# Designing a minibinder for Steinernema prefoldin subunit 4

Target sequence: MATKKTVVTSADQAEINQFACLHMDTTEKKDELEKSASTLKSIGEAQDEMLLLDEEDMKSVPYKCGVIFIHCDEDNDEMGEMLEEDKDALESKVAELTEKISRNEKKMGDLKKVLYEKFGDNINLENNDD

Starting binder: SRRRAKREFLERFLDWNTALVLEDEEAAEESKADLVEYIEENLGPDGVAKFLERMEETEELAATGSQEAIASLLSLNHYVNMANLFGRALDAQ

A model of the two together, with the target as the first chain:
Amino acid sequence: MATKKTVVTSADQAEINQFACLHMDTTEKKDELEKSASTLKSIGEAQDEMLLLDEEDMKSVPYKCGVIFIHCDEDNDEMGEMLEEDKDALESKVAELTEKISRNEKKMGDLKKVLYEKFGDNINLENNDD
Amino acid sequence: SRRRAKREFLERFLDWNTALVLEDEEAAEESKADLVEYIEENLGPDGVAKFLERMEETEELAATGSQEAIASLLSLNHYVNMANLFGRALDAQ
């Protein structure tokens, strides 16, 4: 036999492709999770500052969540309700991202075991960040 | 969006890379054309030129057929580096 060749089937390639796509999806979701966590921290800081303000200070306080400034002419209760609604929406988004990341990482772990068993040193499924 | 564009690039790149690994010349020709068209749509002709060297390197590896070449084509870093290069090129526009 003149050459030795790693046998790669179309089923094998589908598993490798699935792993690569899961990895990209997971990286994107981790980035989004980080941004959402930062926004939650900012909302918490705004809620804390509201506890320190009196009613007149609140009449013109600009509120920012996401990309839109909202200017409230109402009292402290309206601002507090807006912050709590934004907080609730973001917490739901964080929970969804966390669950999807966990599911993806489980699928990737299962694929990694199968692929390393089959290919050994002839495949590298570790990422060193690029 | 940038994320969607990177994902669509990755899928086309993987189709092409798969065809090369499986030595399916017809699929490789078709998937290469789809990949180049996608790069041109998003990055223009200058973007295609930027990617041609990397694509020629991939084709040369596939043509050698050695165990080391196949391992390079099956590497996660290979896929991630190409997708990230595409993403950085999008950011530069």

All structures and outcomes described here are computed predictions, and none has been checked by experiment.

## L22W/V80A

What happens with a larger side chain in binder helix 1 and a smaller one in helix 5?

Prediction: The mutant scores below the parent sequence, the best design so far, which changes only when outscored. W22 packs against target V8, but binder V21 loses that contact, and A80 gives up valine's marginal contacts. Either replacement could be responsible.

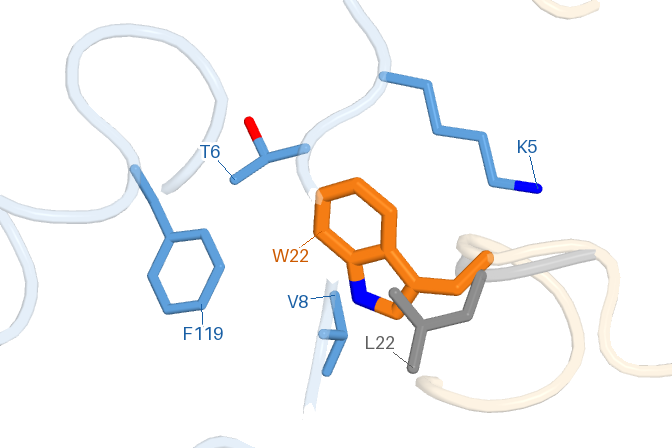
L22W near target T6, V8 and F119, with the old binder overlaid on the new pose (old side chain gray, new orange, target blue). In every panel, a dashed line is a polar contact in that particular model; the text goes by what most predictions agree on, which may be fewer bonds.

## Q67E/Y79A

How does the binder fare with an acid in helix 4 and one less ring in helix 5?

Prediction: It is expected to be a much weaker binder, with no reliable pose. Q67 hydrogen-bonds to target N122, and Y79 covers target I16 and A20. Losing either the amide donor or the nonpolar cover could matter.

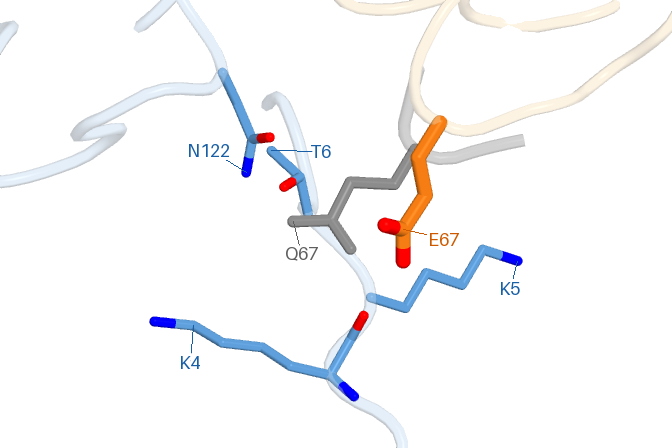
Q67E with target K4, K5, T6 and N122.

## L76Y

Can an aromatic ring stand in for this helix 5 leucine?

Prediction: The mutant scores far below the parent sequence and cannot be placed with confidence. L76 nestles among target F19, H23, L125 and N127, its backbone hydrogen-bonded to that of N124. Tyrosine is probably too bulky here.

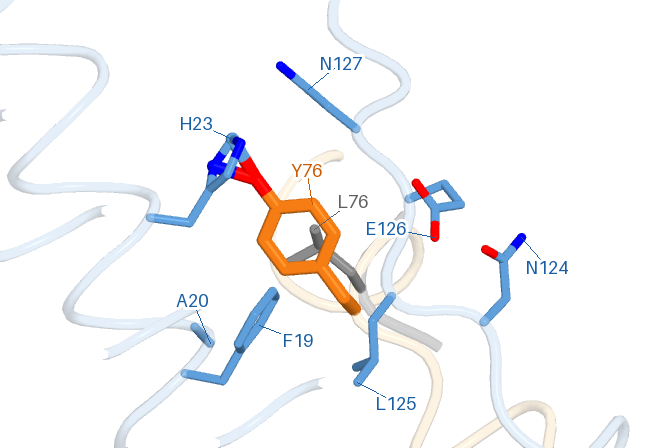
L76Y among target F19, H23, N124, L125 and N127.

## R7L

What does swapping a charge for a hydrocarbon do in helix 1?

Prediction: A weaker binder is expected. R7 only grazes target C21, M24 and D25, whereas leucine packs against C21 and M24. The added contact does not explain the decline.

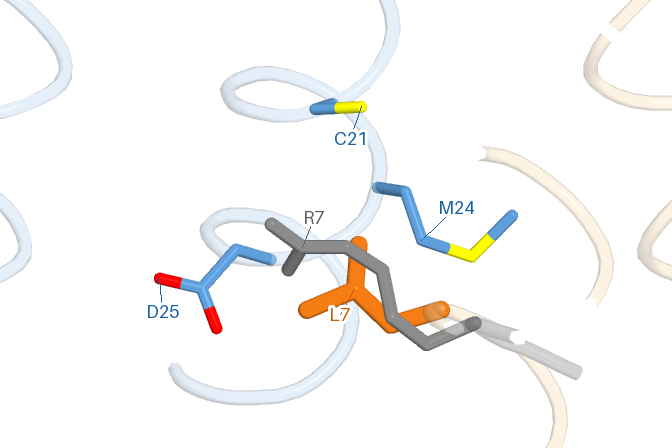
R7L with target C21, M24 and D25.

## L10E/L22V

What if one helix 1 leucine becomes acidic and another shrinks?

Prediction: This mutant scores far lower and finds no dependable pose. L10 rests on target C21 and M24, while L22 merely brushes the target. Charge against that sulfur-containing, nonpolar patch is the likelier cause.

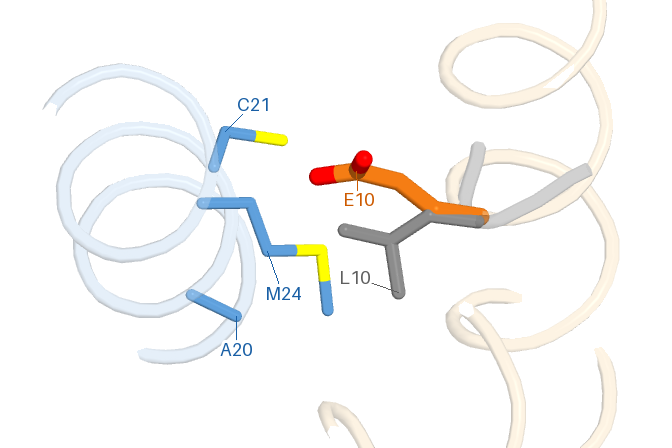
L10E with target A20, C21 and M24.

## E11D/Y79R

How about a shorter acid in helix 1 and a positive charge in helix 5?

Prediction: A much weaker binder is expected, and its placement is uncertain. E11 hardly reaches target C21, so suspicion falls on arginine replacing the ring over target I16 and A20, though neither replacement is tested alone.

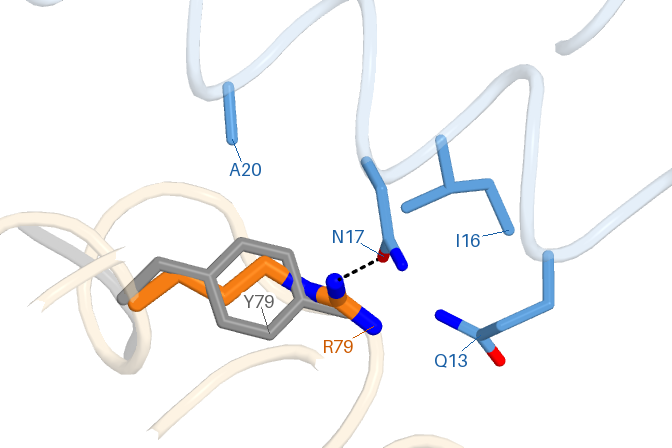
Y79R with target Q13, I16, N17 and A20.

## R3N

What does a short, neutral amide do near the start of helix 1?

Prediction: The mutant scores above the parent sequence and takes its place. R3 forms a salt bridge with target E32 but lies near target K35. Asparagine keeps the packing against target E28, and relief from repulsion may outweigh the lost bridge.

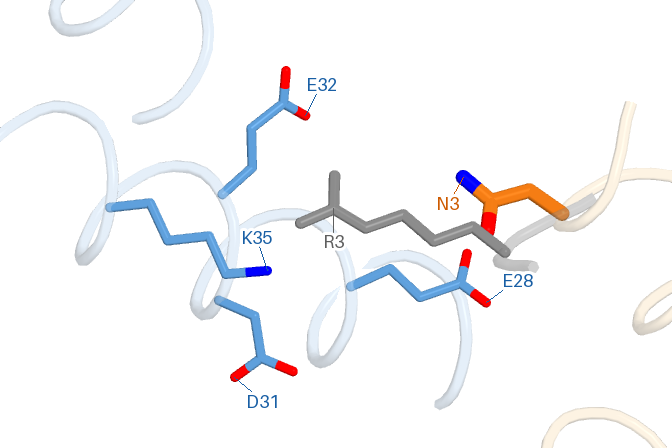
R3N with target E28, E32 and K35.

## A71S/A83T

What comes of adding hydroxyl groups to helices 4 and 5?

Prediction: This is expected to be a stronger binder, and both replacements carry forward. S71 still packs against target N122 and now hydrogen-bonds to its backbone. T83 settles onto target M24, which alanine scarcely reaches, and binder Q67 gains hydrogen bonding to target T6. The credit cannot be divided.

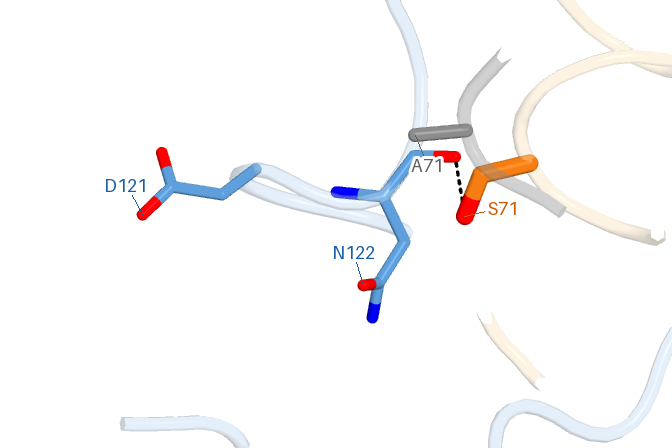
A71S beside target D121 and N122.

## N3R

How does arginine fare at position 3 in this new setting?

Prediction: It scores below the parent sequence, so asparagine stays. Arginine forms salt bridges with target D25 and E28 but approaches target K29. In both settings it meets a lysine, suggesting that this mixed-charge surface suits a neutral residue.

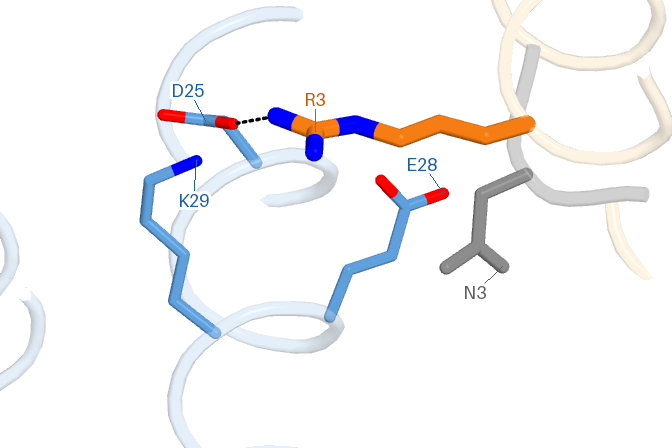
N3R with target D25, E28 and K29.

## E23Q

Does the charge in the loop after helix 1 matter?

Prediction: The mutant scores about level with the parent sequence, which is retained. Neither residue holds a steady target contact in this comparison. Binder Q67 loses its hydrogen bonding to target T6 at no evident cost.

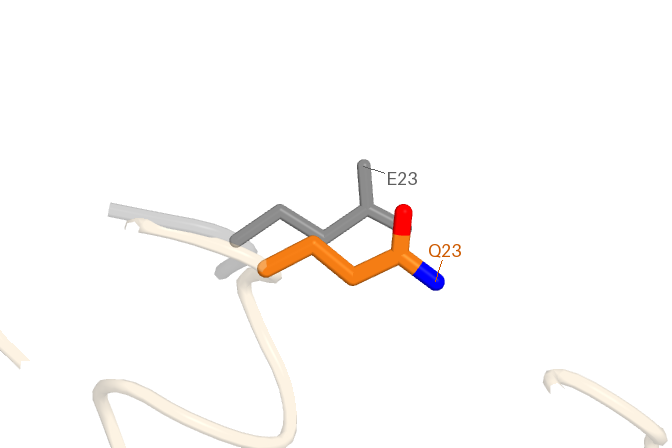
E23Q, with no target residue near enough to draw.

## V21I/V80I

What does an extra carbon do in each of helices 1 and 5?

Prediction: The pair is expected to make a weaker binder. I21 meets target V8 just as valine does. Position 80 shifts from target N127 to H23, and binder L76 also loses N127, so disturbed packing there may contribute.

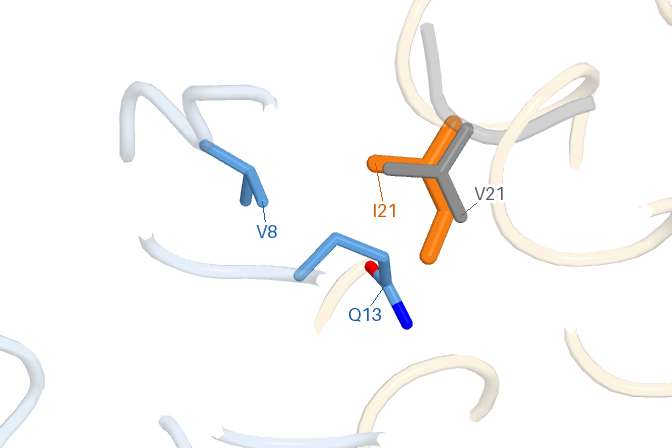
V21I with target V8 and Q13.

## L10M

Can flexible methionine serve in place of this helix 1 leucine?

Prediction: The mutant scores lower. Methionine keeps target M24 but trades C21 for A20. Both side chains are nonpolar, so leucine's branched shape probably fits better.

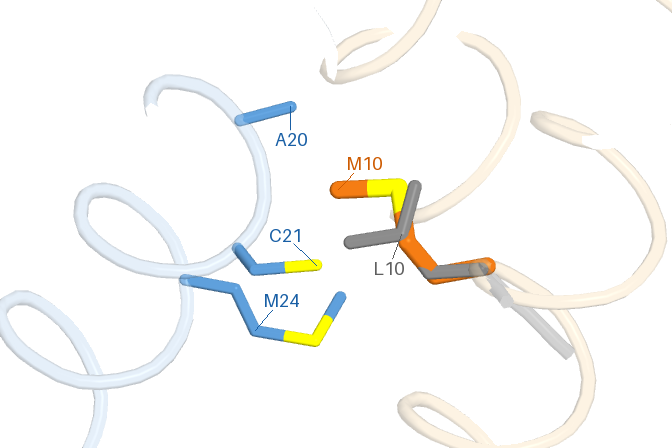
L10M with target A20, C21 and M24.

## L76A

What if position 76 is trimmed to a methyl group?

Prediction: A far weaker binder is expected. Alanine preserves the backbone hydrogen bond to target N124 and the contact with L125, but loses F19, H23 and N127. Taken with tyrosine, this suggests a pocket that must be filled without crowding.

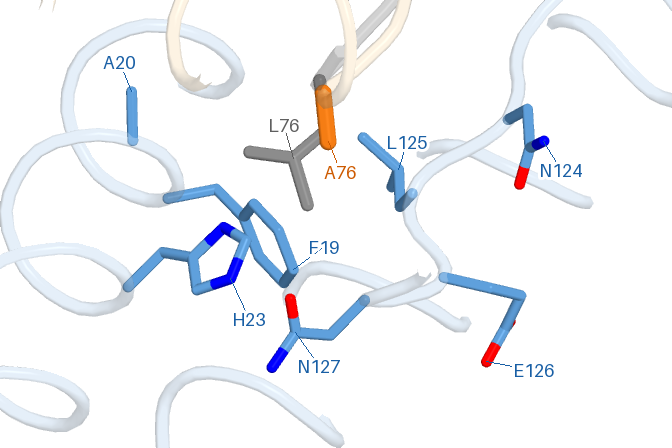
L76A among target F19, H23, N124, L125 and N127.

## T18S/Y79F

What follows when helix 1 loses a methyl and helix 5 a hydroxyl?

Prediction: The mutant scores higher and becomes the parent sequence. S18 keeps threonine's hydrogen bond to target N17 and adds one to Q13. F79 gives up tyrosine's bond to Q13 but still covers target I16 and A20. The ring appears sufficient, although either replacement could supply the gain.

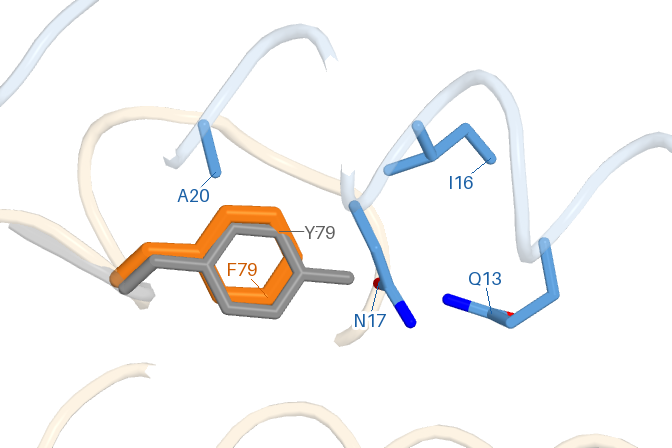
Y79F with target Q13, I16, N17 and A20.

## R7L/L14Q

What if helix 1 gains a leucine at position 7 and loses one at 14?

Prediction: This is expected to be a weaker binder. L7 packs against target M24, while Q14 hydrogen-bonds to the backbone of target N17 but loses leucine's contact with A20. R7L also scores lower alone, so glutamine's share is unclear.

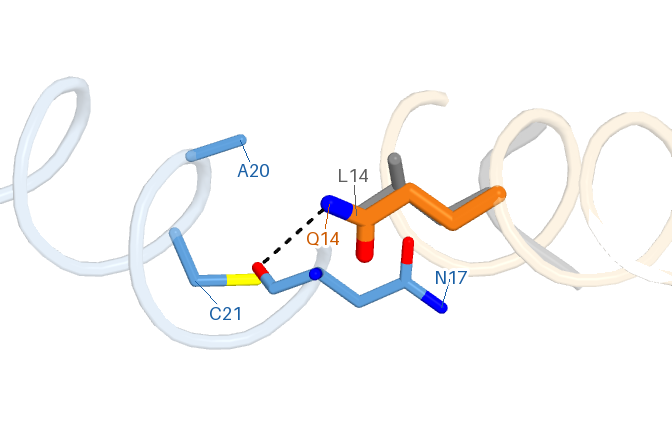
L14Q with target N17, A20 and C21.

## V80L

How does a longer nonpolar side chain fare here in helix 5?

Prediction: The mutant scores roughly the same, and valine stays. Leucine turns glancing contacts with target H23 and N127 into real packing, which apparently adds little.

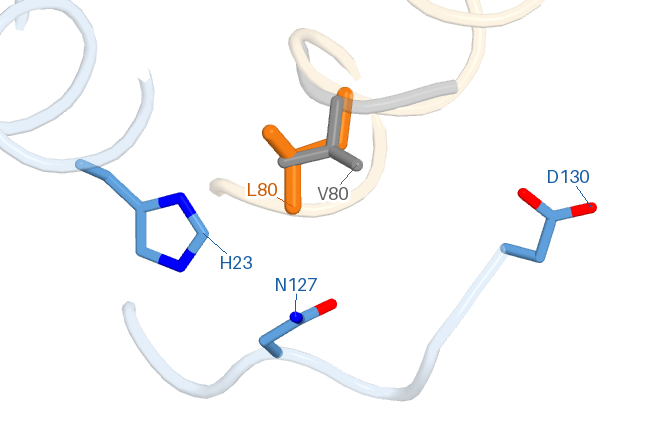
V80L with target H23, N127 and D130.

## S18D/L74F

What do an acid in helix 1 and a ring in helix 4 bring?

Prediction: The mutant scores far below the parent sequence. D18 still hydrogen-bonds to target N17 and, through a backbone interaction, Q13. F74 keeps target I16 and I123 and adds V8 and a backbone bond to N124, while binder L22 loses target T9 and S10. These contacts hardly explain such a drop; partial burial of the charge or crowding by the ring might.

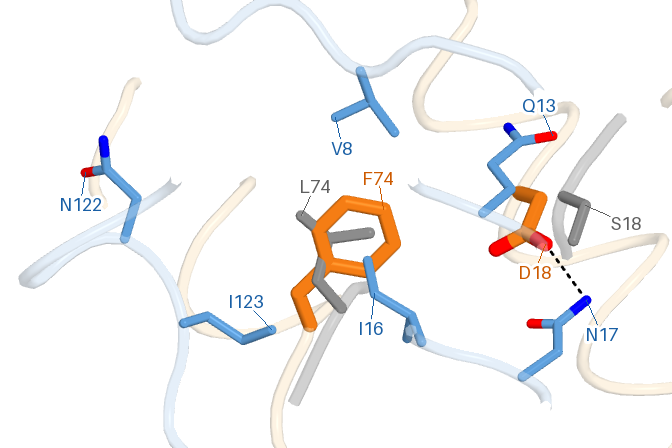
S18D/L74F with target V8, Q13, I16, N17 and I123.

## L10K/L76I

What about lysine in helix 1 alongside leucine's isomer in helix 5?

Prediction: A much weaker binder is expected, without a trustworthy pose. Lysine brings charge to the position facing target C21 and M24. Isoleucine branches nearer the backbone and may fit poorly between target F19 and L125. Either could account for the loss.

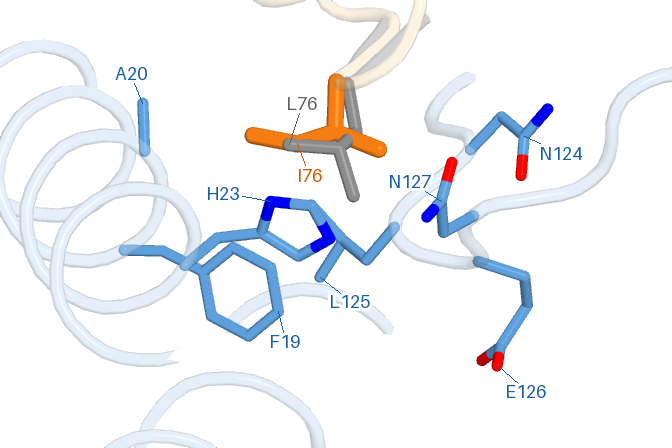
L76I among target F19, H23, N124, L125 and N127.

## K6Y/Q67Y

How do tyrosines fare in helices 1 and 4?

Prediction: The mutant scores below the parent sequence. Y6, like lysine, only skims target M24 and E28. Y67 still packs against target N122 but loses glutamine's hydrogen bonds to N122 and T6, the more plausible cause.

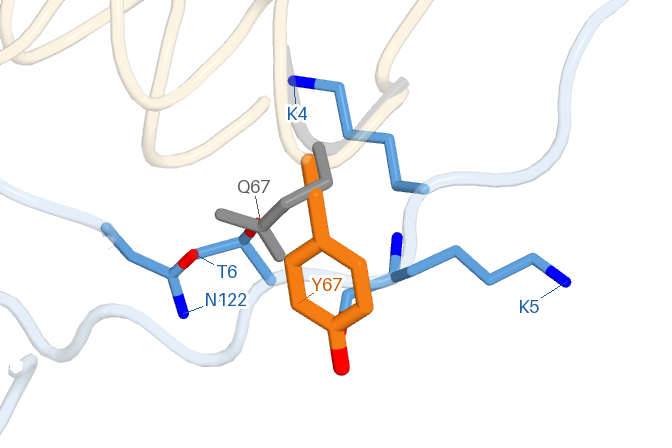
Q67Y with target K4, K5, T6 and N122.

## The resulting design

The best design carries R3N/T18S/A71S/Y79F/A83T. It scores far above the starting binder, with a confidently predicted interface.

Final sequence: SRNRAKREFLERFLDWNSALVLEDEEAAEESKADLVEYIEENLGPDGVAKFLERMEETEELAATGSQEAISSLLSLNHFVNMTNLFGRALDAQ

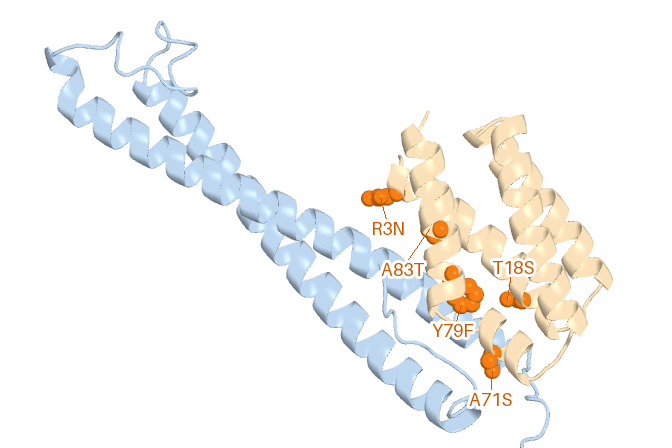
The final complex, with the target pale blue, the binder pale orange and side chains that differ from the start as orange spheres.

## What this target wants from a binder

The predictions favor a closely fitted nonpolar center. Binder L76 fills the space among target F19, H23, L125 and N127, and both larger and smaller replacements fare badly. L10 suits target C21 and M24, and F79 covers I16 and A20. Binder L14 and L74 extend this surface to target A20, I16 and I123, with V21 against V8 and T83 against M24.

Around it, the models favor neutral polar side chains: S18 toward target Q13 and N17, Q67 and S71 toward N122, and N3 beside E28. Several of these preferences rest on paired replacements.

The predictions argue against arginine at binder position 3 and, less conclusively, against charge at 10, 18, 67 or 79. Extra packing alone is no guarantee: leucine scores lower at position 7 and makes little difference at 80.